The target is a nuclear transport factor 2 family protein from Woeseia sp., with this sequence: MSSGNDDKSAITETITMYLDGIRKHDTKLVSAAFHPQAILSSHYEEEFSIVPAARSIVDYMNTTPPATESSPDFSGEILSIEQKGTIATAVIAENALEGLNFTTYFHLHKVDGNWLISSKATYGEPV
The starting design is an antibody Fv, VH and VL, each numbered sequentially from its own first residue: VH: QVQLVQSGAEVKKPGASVKVSCKASGYSLNGLYMHWVRQAPGQGLEWMGWIFPAYPVTNYAQKFQGRVTMTRDTSISTAYMELSRLRSDDTAVYYCARGGGGERADGPFSFRYWGQGTLVTVSS VL: DIQMTQSPSSLSASVGDRVTITCRASQSGGTLLNWYQQKPGKAPKLLIYAADQRKSGVPSRFSGSGSGTDFTLTISSLQPEDFATYYCQQVHDQEWTFGQGTKVEIK

Folding the sequences together gives this model.
């Protein structure tokens, strides 16, 4: 069983894998950061939805150009991690992604020894 | 509320070009993919390509590569599709269409909003 | 080149009927398949995206299913406003391909 500091390091690795997946247009890295049943929730243009997270993000990535083309100034940053036992929350910034700055909220769980993202909510605003 | 308003019908001769405009309102054009789709009379829908207005980036259907150019003017929130070297089988209604919002939940792959269509007639 | 084949090309049905339209892709695109409704003289209207996700505001009598190469749109109880042409659309290798359409007529 890992210590709390080891757990925050593992959470950071999972989030970094997601951010690297976005940056590199690597759908395998993005998928690996999420639990298979993870959800993405959004409220945009007066519509609210909850969808499968990895499937929806991978579908998006497979229909769009690599971030090197659409988001040359993209940067990802972990703003905070709060962990208690086998659960965590994290706040990240995804800057200059397709002309938007996103604030993204993650929930994470330790499942079979691995920290995985269980939910994503995100809010975008123009650069 | 999102609206896409297209330019009016056009009549062209074979060999000419046509440029159809699509004025967007209710959202920022800069951050979202705009698709173009056409429909010949009595026929089905045919995807022509998309433009991502920032930078910009374009992706054209193979059938139209070399004949289509998609552009935009973000200062007037307008996307354009130009088709060159027209022939009679280019007669169609041309639509602009936008994918889901700037959130990643919907993705740009489904056409949630459509312009009213622009009839382009190519005849001698 | 991706081909999308819809079946049937047309059908006649009565209000209250269960209507099933199928779409077969020549190559798999996973679940990147959409369904549209189009009435004469109007732009198409999105009904279902990503095979089985109903767009907000679309009546619950519309449902989609399938993955890979075989997909179905079902209207569980046809209403007068549902007489229209229906198109599937797949996304595969950065290409959007529409089926040829299915016309649903009264009677």
């Amino acid at each position: 069983m890992s210590s709390g500091n080891d757990d925050k390091s593992a959470i950071t690795e999972t989030i970094t894998m997601y951010l690297d997946g976005i940056r590199k247009h690597d759908t395998k890295l993005v998928s690996a950061a999420f639990h298979p049943q993870a959800i993405l929730s959004s409220h945009y243009e007066e519509e609210f939805s909850i969808v499968p997270a990895a499937r929806s993000i991978v579908d998006y990535m497979n229909t769009t150009p690599p971030a090197t083309e659409s988001s040359p100034d993209f940067s990802g940053e972990i703003l905070s991690i709060e962990q208690k036992g086998t659960i965590a929350t994290a706040v990240i910034a995804e800057n200059a992604l397709e002309g938007l700055n996103f604030t993204t909220y993650f929930h994470l769980h330790k499942v079979d020894g691995n920290w995985l993202i269980s939910s994503k909510a995100t809010y975008g605003e123009p650069v | 509320q999102v609206q896409l308003v297209q330019s009016g019908a056009e009549v062209k001769k074979p060999g000419a070009s046509v440029k159809v405009s699509c004025k967007a309102s209710g959202y920022s054009l800069n951050g979202l993919y705009m698709h173009w789709v056409r429909q010949a009379p009595g026929q089905g829908l045919e995807w022509m390509g998309w433009i991502f207005p920032a930078y910009p980036v374009t992706n054209y259907a193979q059938k139209f590569q070399g004949r289509v150019t998609m552009t935009r003017d973000t200062s007037i929130s307008t996307a354009y599709m130009e088709l060159s070297r027209l022939r009679s089988d280019d007669t169609a209604v041309y639509y602009c269409a936008r994918g889901g919002g700037g959130e990643r939940a919907d993705g740009p792959f489904s056409f949630r909003y459509w312009g009213q269509g622009t009839l382009v007639t190519v005849s001698s | 080149d991706i081909q999308m084949t819809q079946s049937p090309s047309s059908l006649s049905a009565s209000v209250g009927d269960r209507v099933t339209i199928t779409c077969r892709a020549s190559q798999s695109g996973g679940t990147l398949l959409n369904w549209y409704q189009q009435k004469p003289g109007k732009a198409p209207k999105l009904l279902i995206y990503a095979a089985d996700q109903r767009k907000s505001g679309v009546p619950s009598r519309f449902s989609g299913s399938g993955s890979g190469t075989d997909f179905t749109l079902t209207i569980s109880s046809l209403q007068p406003e549902d007489f229209a042409t229906y198109y599937c659309q797949q996304v595969h290798d950065q290409e959007w391909t529409f089926g040829q359409g299915t016309k649903v007529e009264i009677k």
No binding was measured here; the structures, and every judgment that one design binds better than another, are computed predictions.

The first mutant carries two VH changes, Y33N in CDR-H1 and G101A in CDR-H3. Together they are predicted to destabilize the complex, so the baseline stays as it was. In the baseline, Tyr33 lies against the target's Thr64, Pro65 and Glu98 and also hydrogen-bonds to Glu98. Asn33 keeps none of this and instead hydrogen-bonds to the backbone of the target's Thr63. Ala101 does gain packing on the target's Tyr44, which Gly101 only brushed. The likeliest reason for the loss is that small, polar Asn cannot replace the broad aromatic surface of Tyr, though the two changes are not separated.

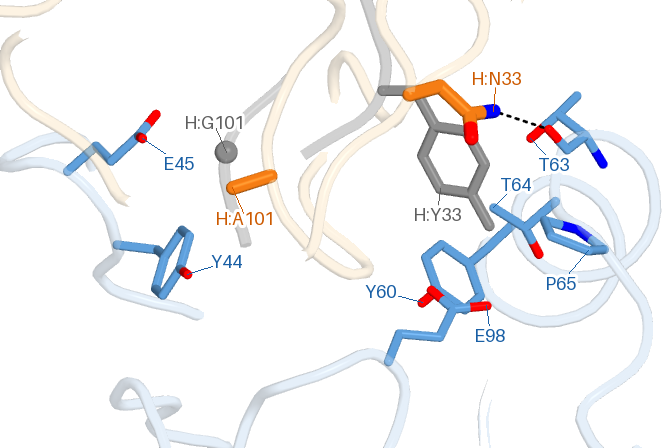
VH Y33N and G101A, with the old side chains in gray, the new ones in orange and target residues, including Tyr44, Thr63, Thr64, Pro65 and Glu98, in blue. Each close-up shows one of several predicted models, with close polar atoms joined by dashes; the discussion ignores those that don't recur across predictions.

The second mutant again has Y33N in VH, now with F52L in CDR-H2 and T31I in CDR-L1 of VL. Its predicted affinity is far lower than the baseline's, and none of the three changes is kept. Before the change, VH Phe52 packs on the target's Ser70 and Glu98, while VL Thr31 sits near Arg55 and Asp59 with little real contact. Afterwards the model no longer places the binder reliably, so the new contacts cannot be read. Losing two aromatic side chains from one patch may well contribute, but the share of each change is unknown.

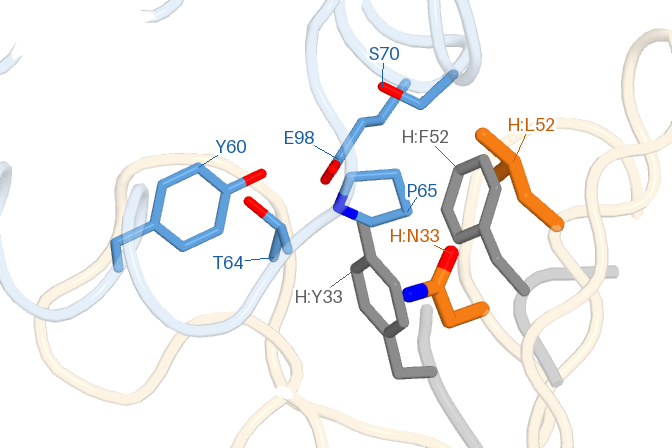
VH F52L and Y33N, drawn with the target's Tyr60, Thr64, Pro65, Ser70 and Glu98.

Next come G107P in CDR-H3 and, in VL, Q94L in CDR-L3. This mutant scores level with the baseline, which is retained. Gln94 hydrogen-bonds to the backbone of the target's Asn62 and packs on Thr63; Leu94 gives up the hydrogen bond but packs on both Thr63 and Thr64. VH residue 107 has little to lose, since Gly107 only grazes the target's Tyr60 and Pro107 has no lasting contact. Elsewhere, the backbone of VH Ala105 gains a hydrogen bond to the target's Ser42. A fair inference is that Leu's added nonpolar contact offsets the lost polar one.

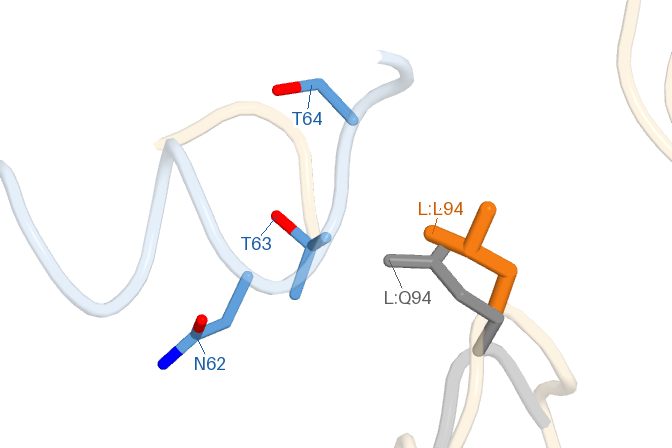
VL Q94L beside the target's Asn62, Thr63 and Thr64.

A single change follows in CDR-H1, G31V in VH. Predicted binding is stronger, and Val31 is carried forward in the new baseline. Gly31, with no side chain, merely skims the target's Glu98. Val31 packs on the neighboring Gly99 and Leu100. Because nothing else changes, the gain belongs to this position, and it fits simple chemistry: a compact nonpolar side chain now covers a nonpolar part of the target that glycine left bare.

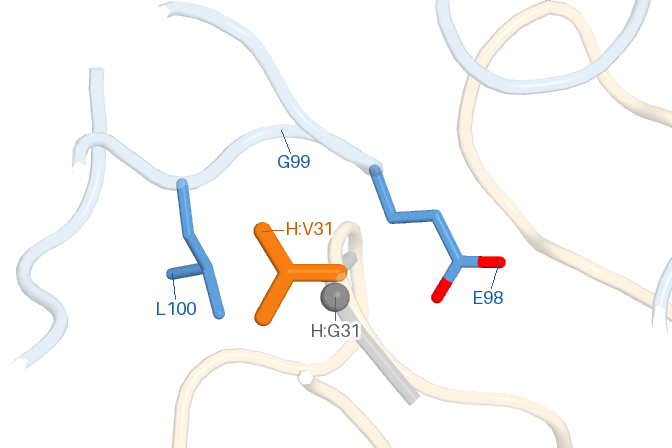
VH G31V near the target's Glu98, Gly99 and Leu100.

In CDR-H3, E103S is then tried alone. It leaves predicted affinity essentially unchanged, and Glu103 stays in the baseline. Glu103 forms a salt bridge with the target's Lys120 and a hydrogen bond to Tyr18, but it also sits close to Glu94, which carries the same negative charge. Ser103 trades all of that for a hydrogen bond to the target's Ser42. The neighboring VH Arg104 comes near Lys120, an unfavorable pairing of like charges, and loses its packing on Tyr44, while the backbone hydrogen bond from Gly102 to Tyr60 also goes. One reading is that removing Glu103 gives up an attraction and a repulsion of similar weight.

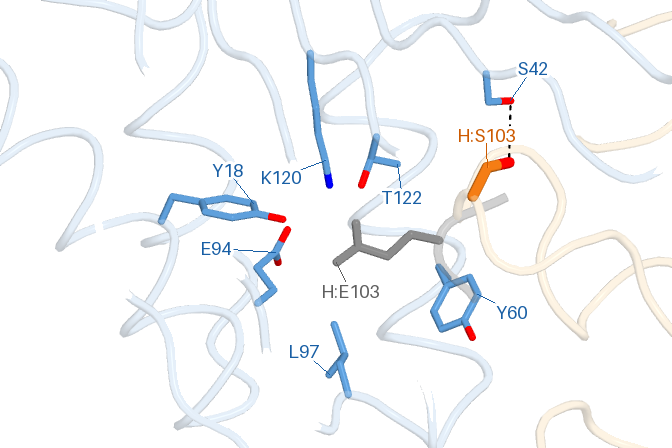
VH E103S with surrounding target residues, among them Tyr18, Ser42, Glu94 and Lys120.

The same loop next receives G102V and E103K together. This mutant scores below the baseline, and neither change is kept. Lys103 reverses the charge pattern: it now has a salt bridge with the target's Glu94 but lies close to the like-charged Lys120, while keeping the hydrogen bond to Tyr18. Val102 retains the backbone hydrogen bond to Tyr60 and packs on Tyr60, Leu97, Glu98 and Phe102. On the VL side, Leu32 loses its packing on Thr63, and Gln94 its hydrogen bond to the backbone of Asn62. The contacts gained near the changes do not account for the poorer result; the losses in VL may be part of it.

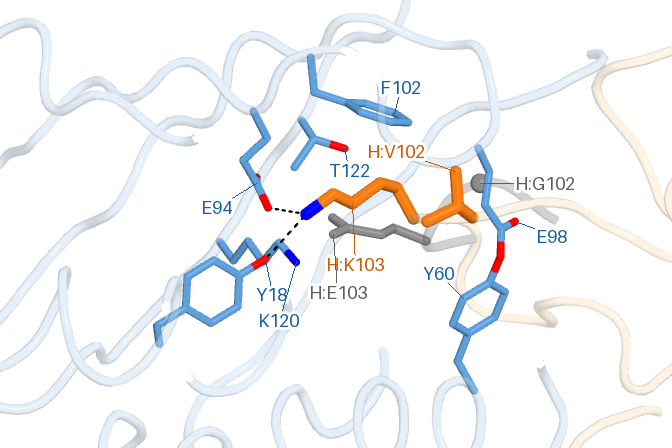
VH E103K and G102V, with the target's Tyr18, Tyr60, Glu94, Phe102 and Lys120 among the residues shown.

Three VH changes are combined in the next mutant: Y55R and V57L in CDR-H2, and E103S in CDR-H3. The combination is predicted to stabilize the complex, and all three enter the baseline. Arg55 keeps Tyr55's packing on the target's Ser70 and Pro72 and adds a hydrogen bond to the backbone of Glu69. Leu57 packs on Pro65, Glu69 and Ser70, where Val57 made only slight contact with Glu69. Ser103 rests lightly near Leu40, Ser42, Tyr44 and Thr122. Since E103S alone made no difference, the improvement probably comes from the CDR-H2 pair, whose longer side chains reach more of the target; how it divides between them is not known.

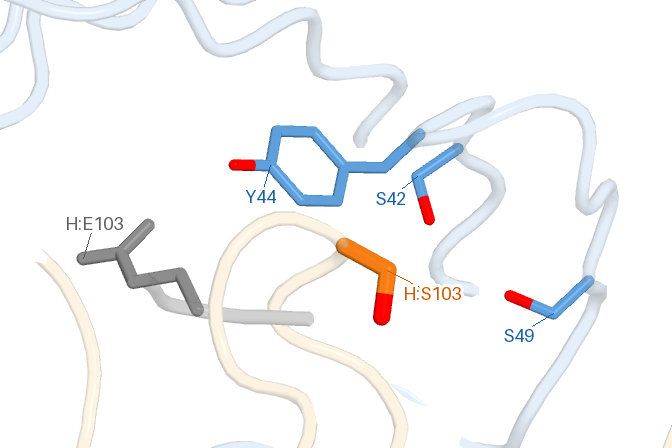
VH E103S, with the old binder laid onto the new pose, beside the target's Ser42, Tyr44 and Ser49.

Y33F in CDR-H1 and R104Y in CDR-H3 make up the next VH mutant. Its predicted affinity decreases, and the baseline holds. Phe33 still packs on the target's Thr64, Pro65 and Glu98, but without the hydroxyl it has no hydrogen bond to Glu98. Tyr104 removes the positive charge near Lys120 and packs on Leu40, Ile57 and Tyr60, whereas Arg104 packed on Tyr60 and Phe102. Val31 also loses its contact with Leu100. The missing hydrogen bond at position 33 is a reasonable suspect, but R104Y could share the blame.

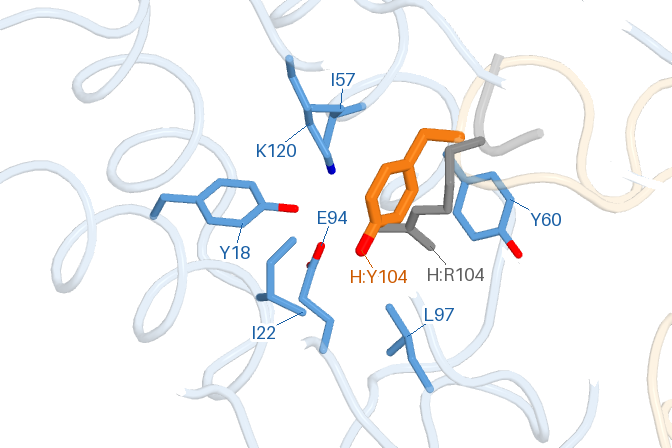
VH R104Y with target residues including Ile57, Tyr60, Glu94 and Lys120.

G107P returns in CDR-H3, this time by itself. Computed binding is about equal to the baseline's, and Gly107 stays. Both the glycine and the proline only just meet the target's Tyr60. Nearby, Ser103 gains a hydrogen bond to Ser42, while Arg104 loses its packing on Phe102. With so little contact at position 107 before or after, a neutral result is unsurprising.

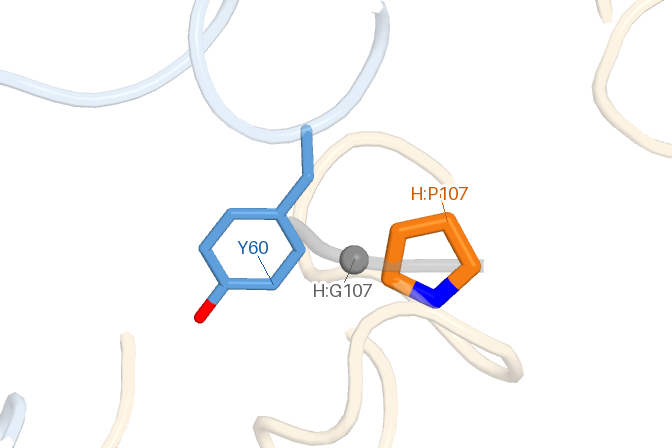
VH G107P beside the target's Tyr60.

Position 103 of VH is revisited with S103Y. The mutant is predicted to bind about as well as the baseline, so Ser103 remains. Tyr103 packs on the target's Ile22, Ile57, Tyr60 and Leu97, far more than the small serine touched. Arg104 meanwhile shifts its packing from Tyr60 to Tyr44. Why the extra aromatic contact brings no predicted gain is not evident from the contacts.

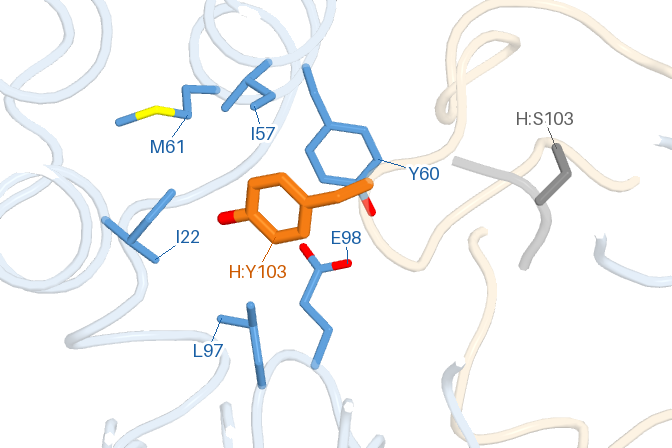
VH S103Y, with the old binder laid onto the new pose, near the target's Ile22, Ile57, Tyr60 and Leu97.

Another mutant joins F109Y and R112Y in CDR-H3 with L32M in CDR-L1 of VL. No clear shift in predicted affinity results, and none of the changes is adopted. Tyr109 packs on the target's Asp59 and Thr63, where Phe109 packed on Thr63 alone. Tyr112 still packs on Glu47 but, being uncharged, loses Arg112's salt bridge with it. Met32 keeps its contact with Asp59 but not with Thr63. Small gains and losses may cancel here, though the mutant cannot show which change does what.

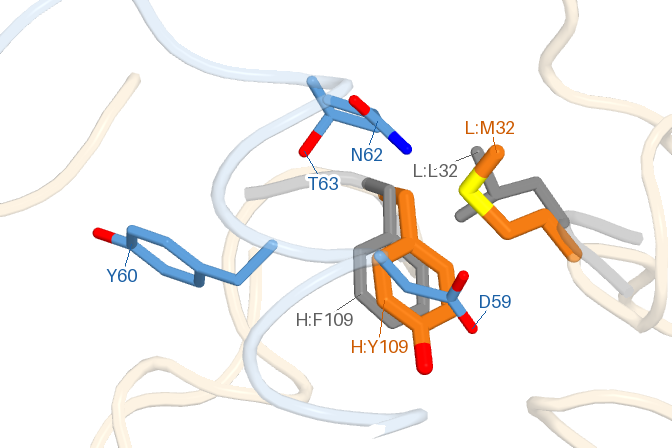
VH F109Y and VL L32M around the target's Asp59, Tyr60, Asn62 and Thr63.

Y33F appears again in VH, accompanied by A105Q in CDR-H3 and by D52E in CDR-L2 of VL. Together they are predicted to weaken binding, and the baseline is unchanged. Phe33 once more keeps the packing of Tyr33 and loses the hydrogen bond to the target's Glu98. In VL, Asp52 has a salt bridge with Arg55 that Glu52 does not hold, despite carrying the same charge. Gln105, like Ala105, makes only marginal contact with the target. Two lost polar interactions offer a plausible explanation, but their effects cannot be told apart.

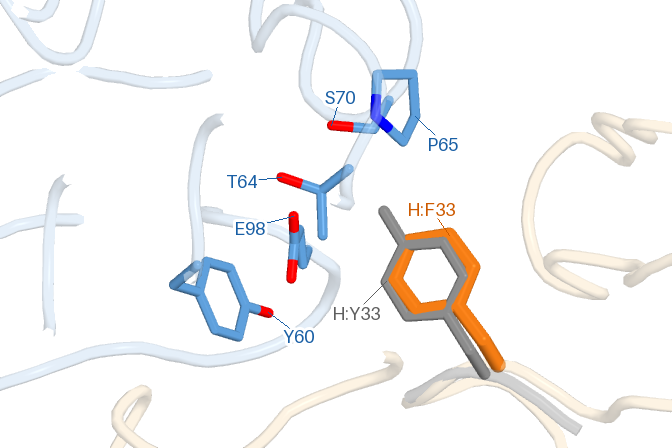
VH Y33F with the target's Tyr60, Thr64, Pro65, Ser70 and Glu98.

The next three changes are all in VH: L57I in CDR-H2, with R104P and P108V in CDR-H3. Predicted affinity is neither clearly higher nor clearly lower, and the baseline keeps its own residues. Ile57 packs on the same target residues as Leu57, namely Pro65, Glu69 and Ser70, and Val108 matches Pro108 on Tyr60 and Thr64. Pro104 takes the positive charge away from Lys120 and packs on Leu40, Ser56, Ile57 and Tyr60. The swaps at 57 and 108 exchange one nonpolar side chain for another of similar size, which fits the flat outcome.

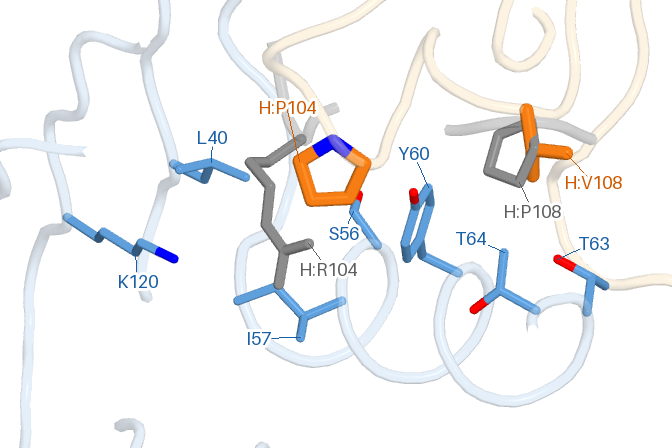
VH R104P and P108V, with the target's Leu40, Ile57, Tyr60, Thr64 and Lys120 among the residues drawn.

Two adjacent CDR-H3 residues then become serine through R104S and A105S. The mutant scores above the baseline, and both serines are carried forward. Arg104 packed on the target's Tyr60 and Phe102 with its charge close to Lys120; Ser104 packs on Tyr44 instead. Ala105 was near several residues without firm contact, whereas Ser105 hydrogen-bonds to Ser49, packs on Val51 and forms a backbone hydrogen bond to Ser56. Gly101 also gains a backbone hydrogen bond to Tyr44, although Arg55 loses its hydrogen bond to the backbone of Glu69. Small polar serine suits this serine-containing stretch, a likely reason for the gain, but the pair was not split.

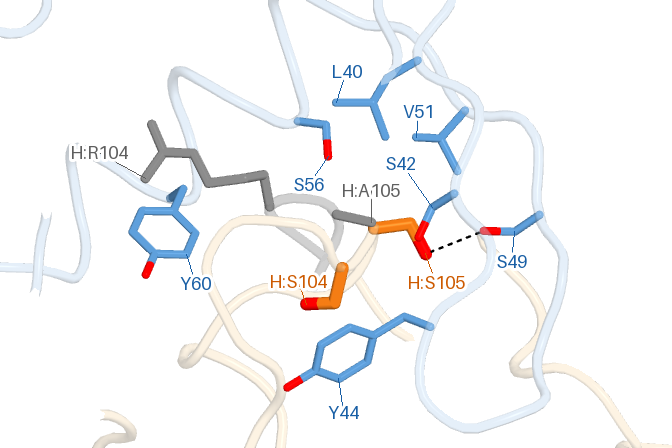
VH R104S and A105S among target residues including Tyr44, Ser49, Val51, Ser56 and Tyr60.

One further mutant pairs G99F in CDR-H3 with E95P in CDR-L3 of VL. It is predicted to bind far more weakly, and both changes are dropped. Neither position has a stable contact with the target before or after, yet the modelled binder shifts on the surface. Val31 loses its packing on the target's Gly99, and the backbone hydrogen bonds from Gly101 to Tyr44 and from Ser103 to Ser42 disappear. The harm is therefore probably indirect, perhaps because bulky Phe disturbs the loop, but the contacts do not settle which change is responsible.

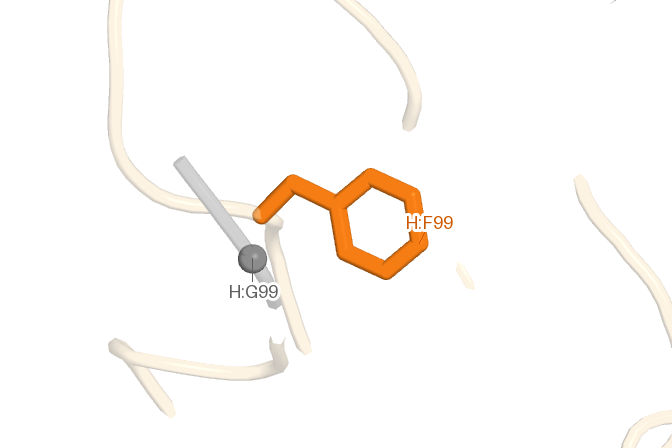
VH G99F, where no target residue is close enough to be drawn.

The best design is thus the baseline with VH G31V, Y55R, V57L, E103S, R104S and A105S, predicted to bind far more strongly than the start: VH: QVQLVQSGAEVKKPGASVKVSCKASGYSLNVLYMHWVRQAPGQGLEWMGWIFPARPLTNYAQKFQGRVTMTRDTSISTAYMELSRLRSDDTAVYYCARGGGGSSSDGPFSFRYWGQGTLVTVSS VL: DIQMTQSPSSLSASVGDRVTITCRASQSGGTLLNWYQQKPGKAPKLLIYAADQRKSGVPSRFSGSGSGTDFTLTISSLQPEDFATYYCQQVHDQEWTFGQGTKVEIK

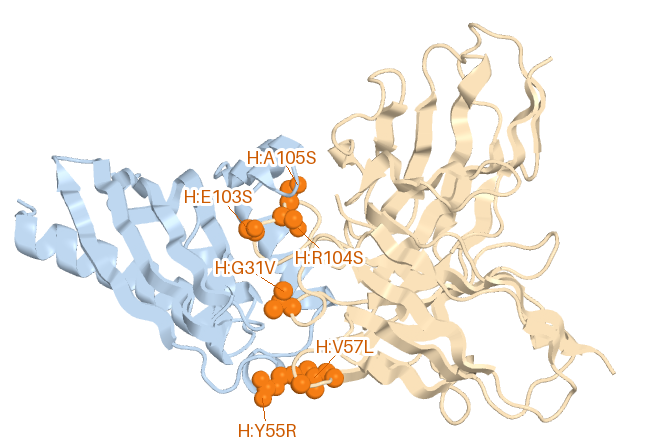
The whole final complex, with the target in pale blue, the binder in pale orange and the side chains that differ from the start as orange spheres.

For this target, the predictions favor a VH that covers the patch around Thr64, Pro65 and Glu98 with an aromatic side chain that can also hydrogen-bond. Tyr33 does this; every mutant with Asn or Phe there scored lower, though always alongside other changes. Val31 is the clearest single gain, a small nonpolar side chain against Gly99 and Leu100. At VH 57, Leu or Ile can pack on Pro65, Glu69 and Ser70, while Arg55 suits the neighboring Ser70 and Pro72.

In CDR-H3, small polar residues at 104 and 105 are favored as a pair opposite Tyr44, Ser49 and Val51. Position 103 is more forgiving: Ser matched Glu, and Tyr matched Ser, while Lys appeared only in a weaker combination. The target's acidic Glu45 and Glu47 call for positive charge, supplied by Arg98 and Arg112, although losing Arg112 within a combination cost nothing clear. In VL, Asp52 pairs with Arg55, and residues 32 and 94 need mainly to keep contact around Asp59 and Thr63.

What to avoid, with the doubt that combined changes leave, is a small polar residue at VH 33, loss of the salt bridge at VL 52, and bulk at VH 99, which lies outside the contact surface but may help to hold the loop in place.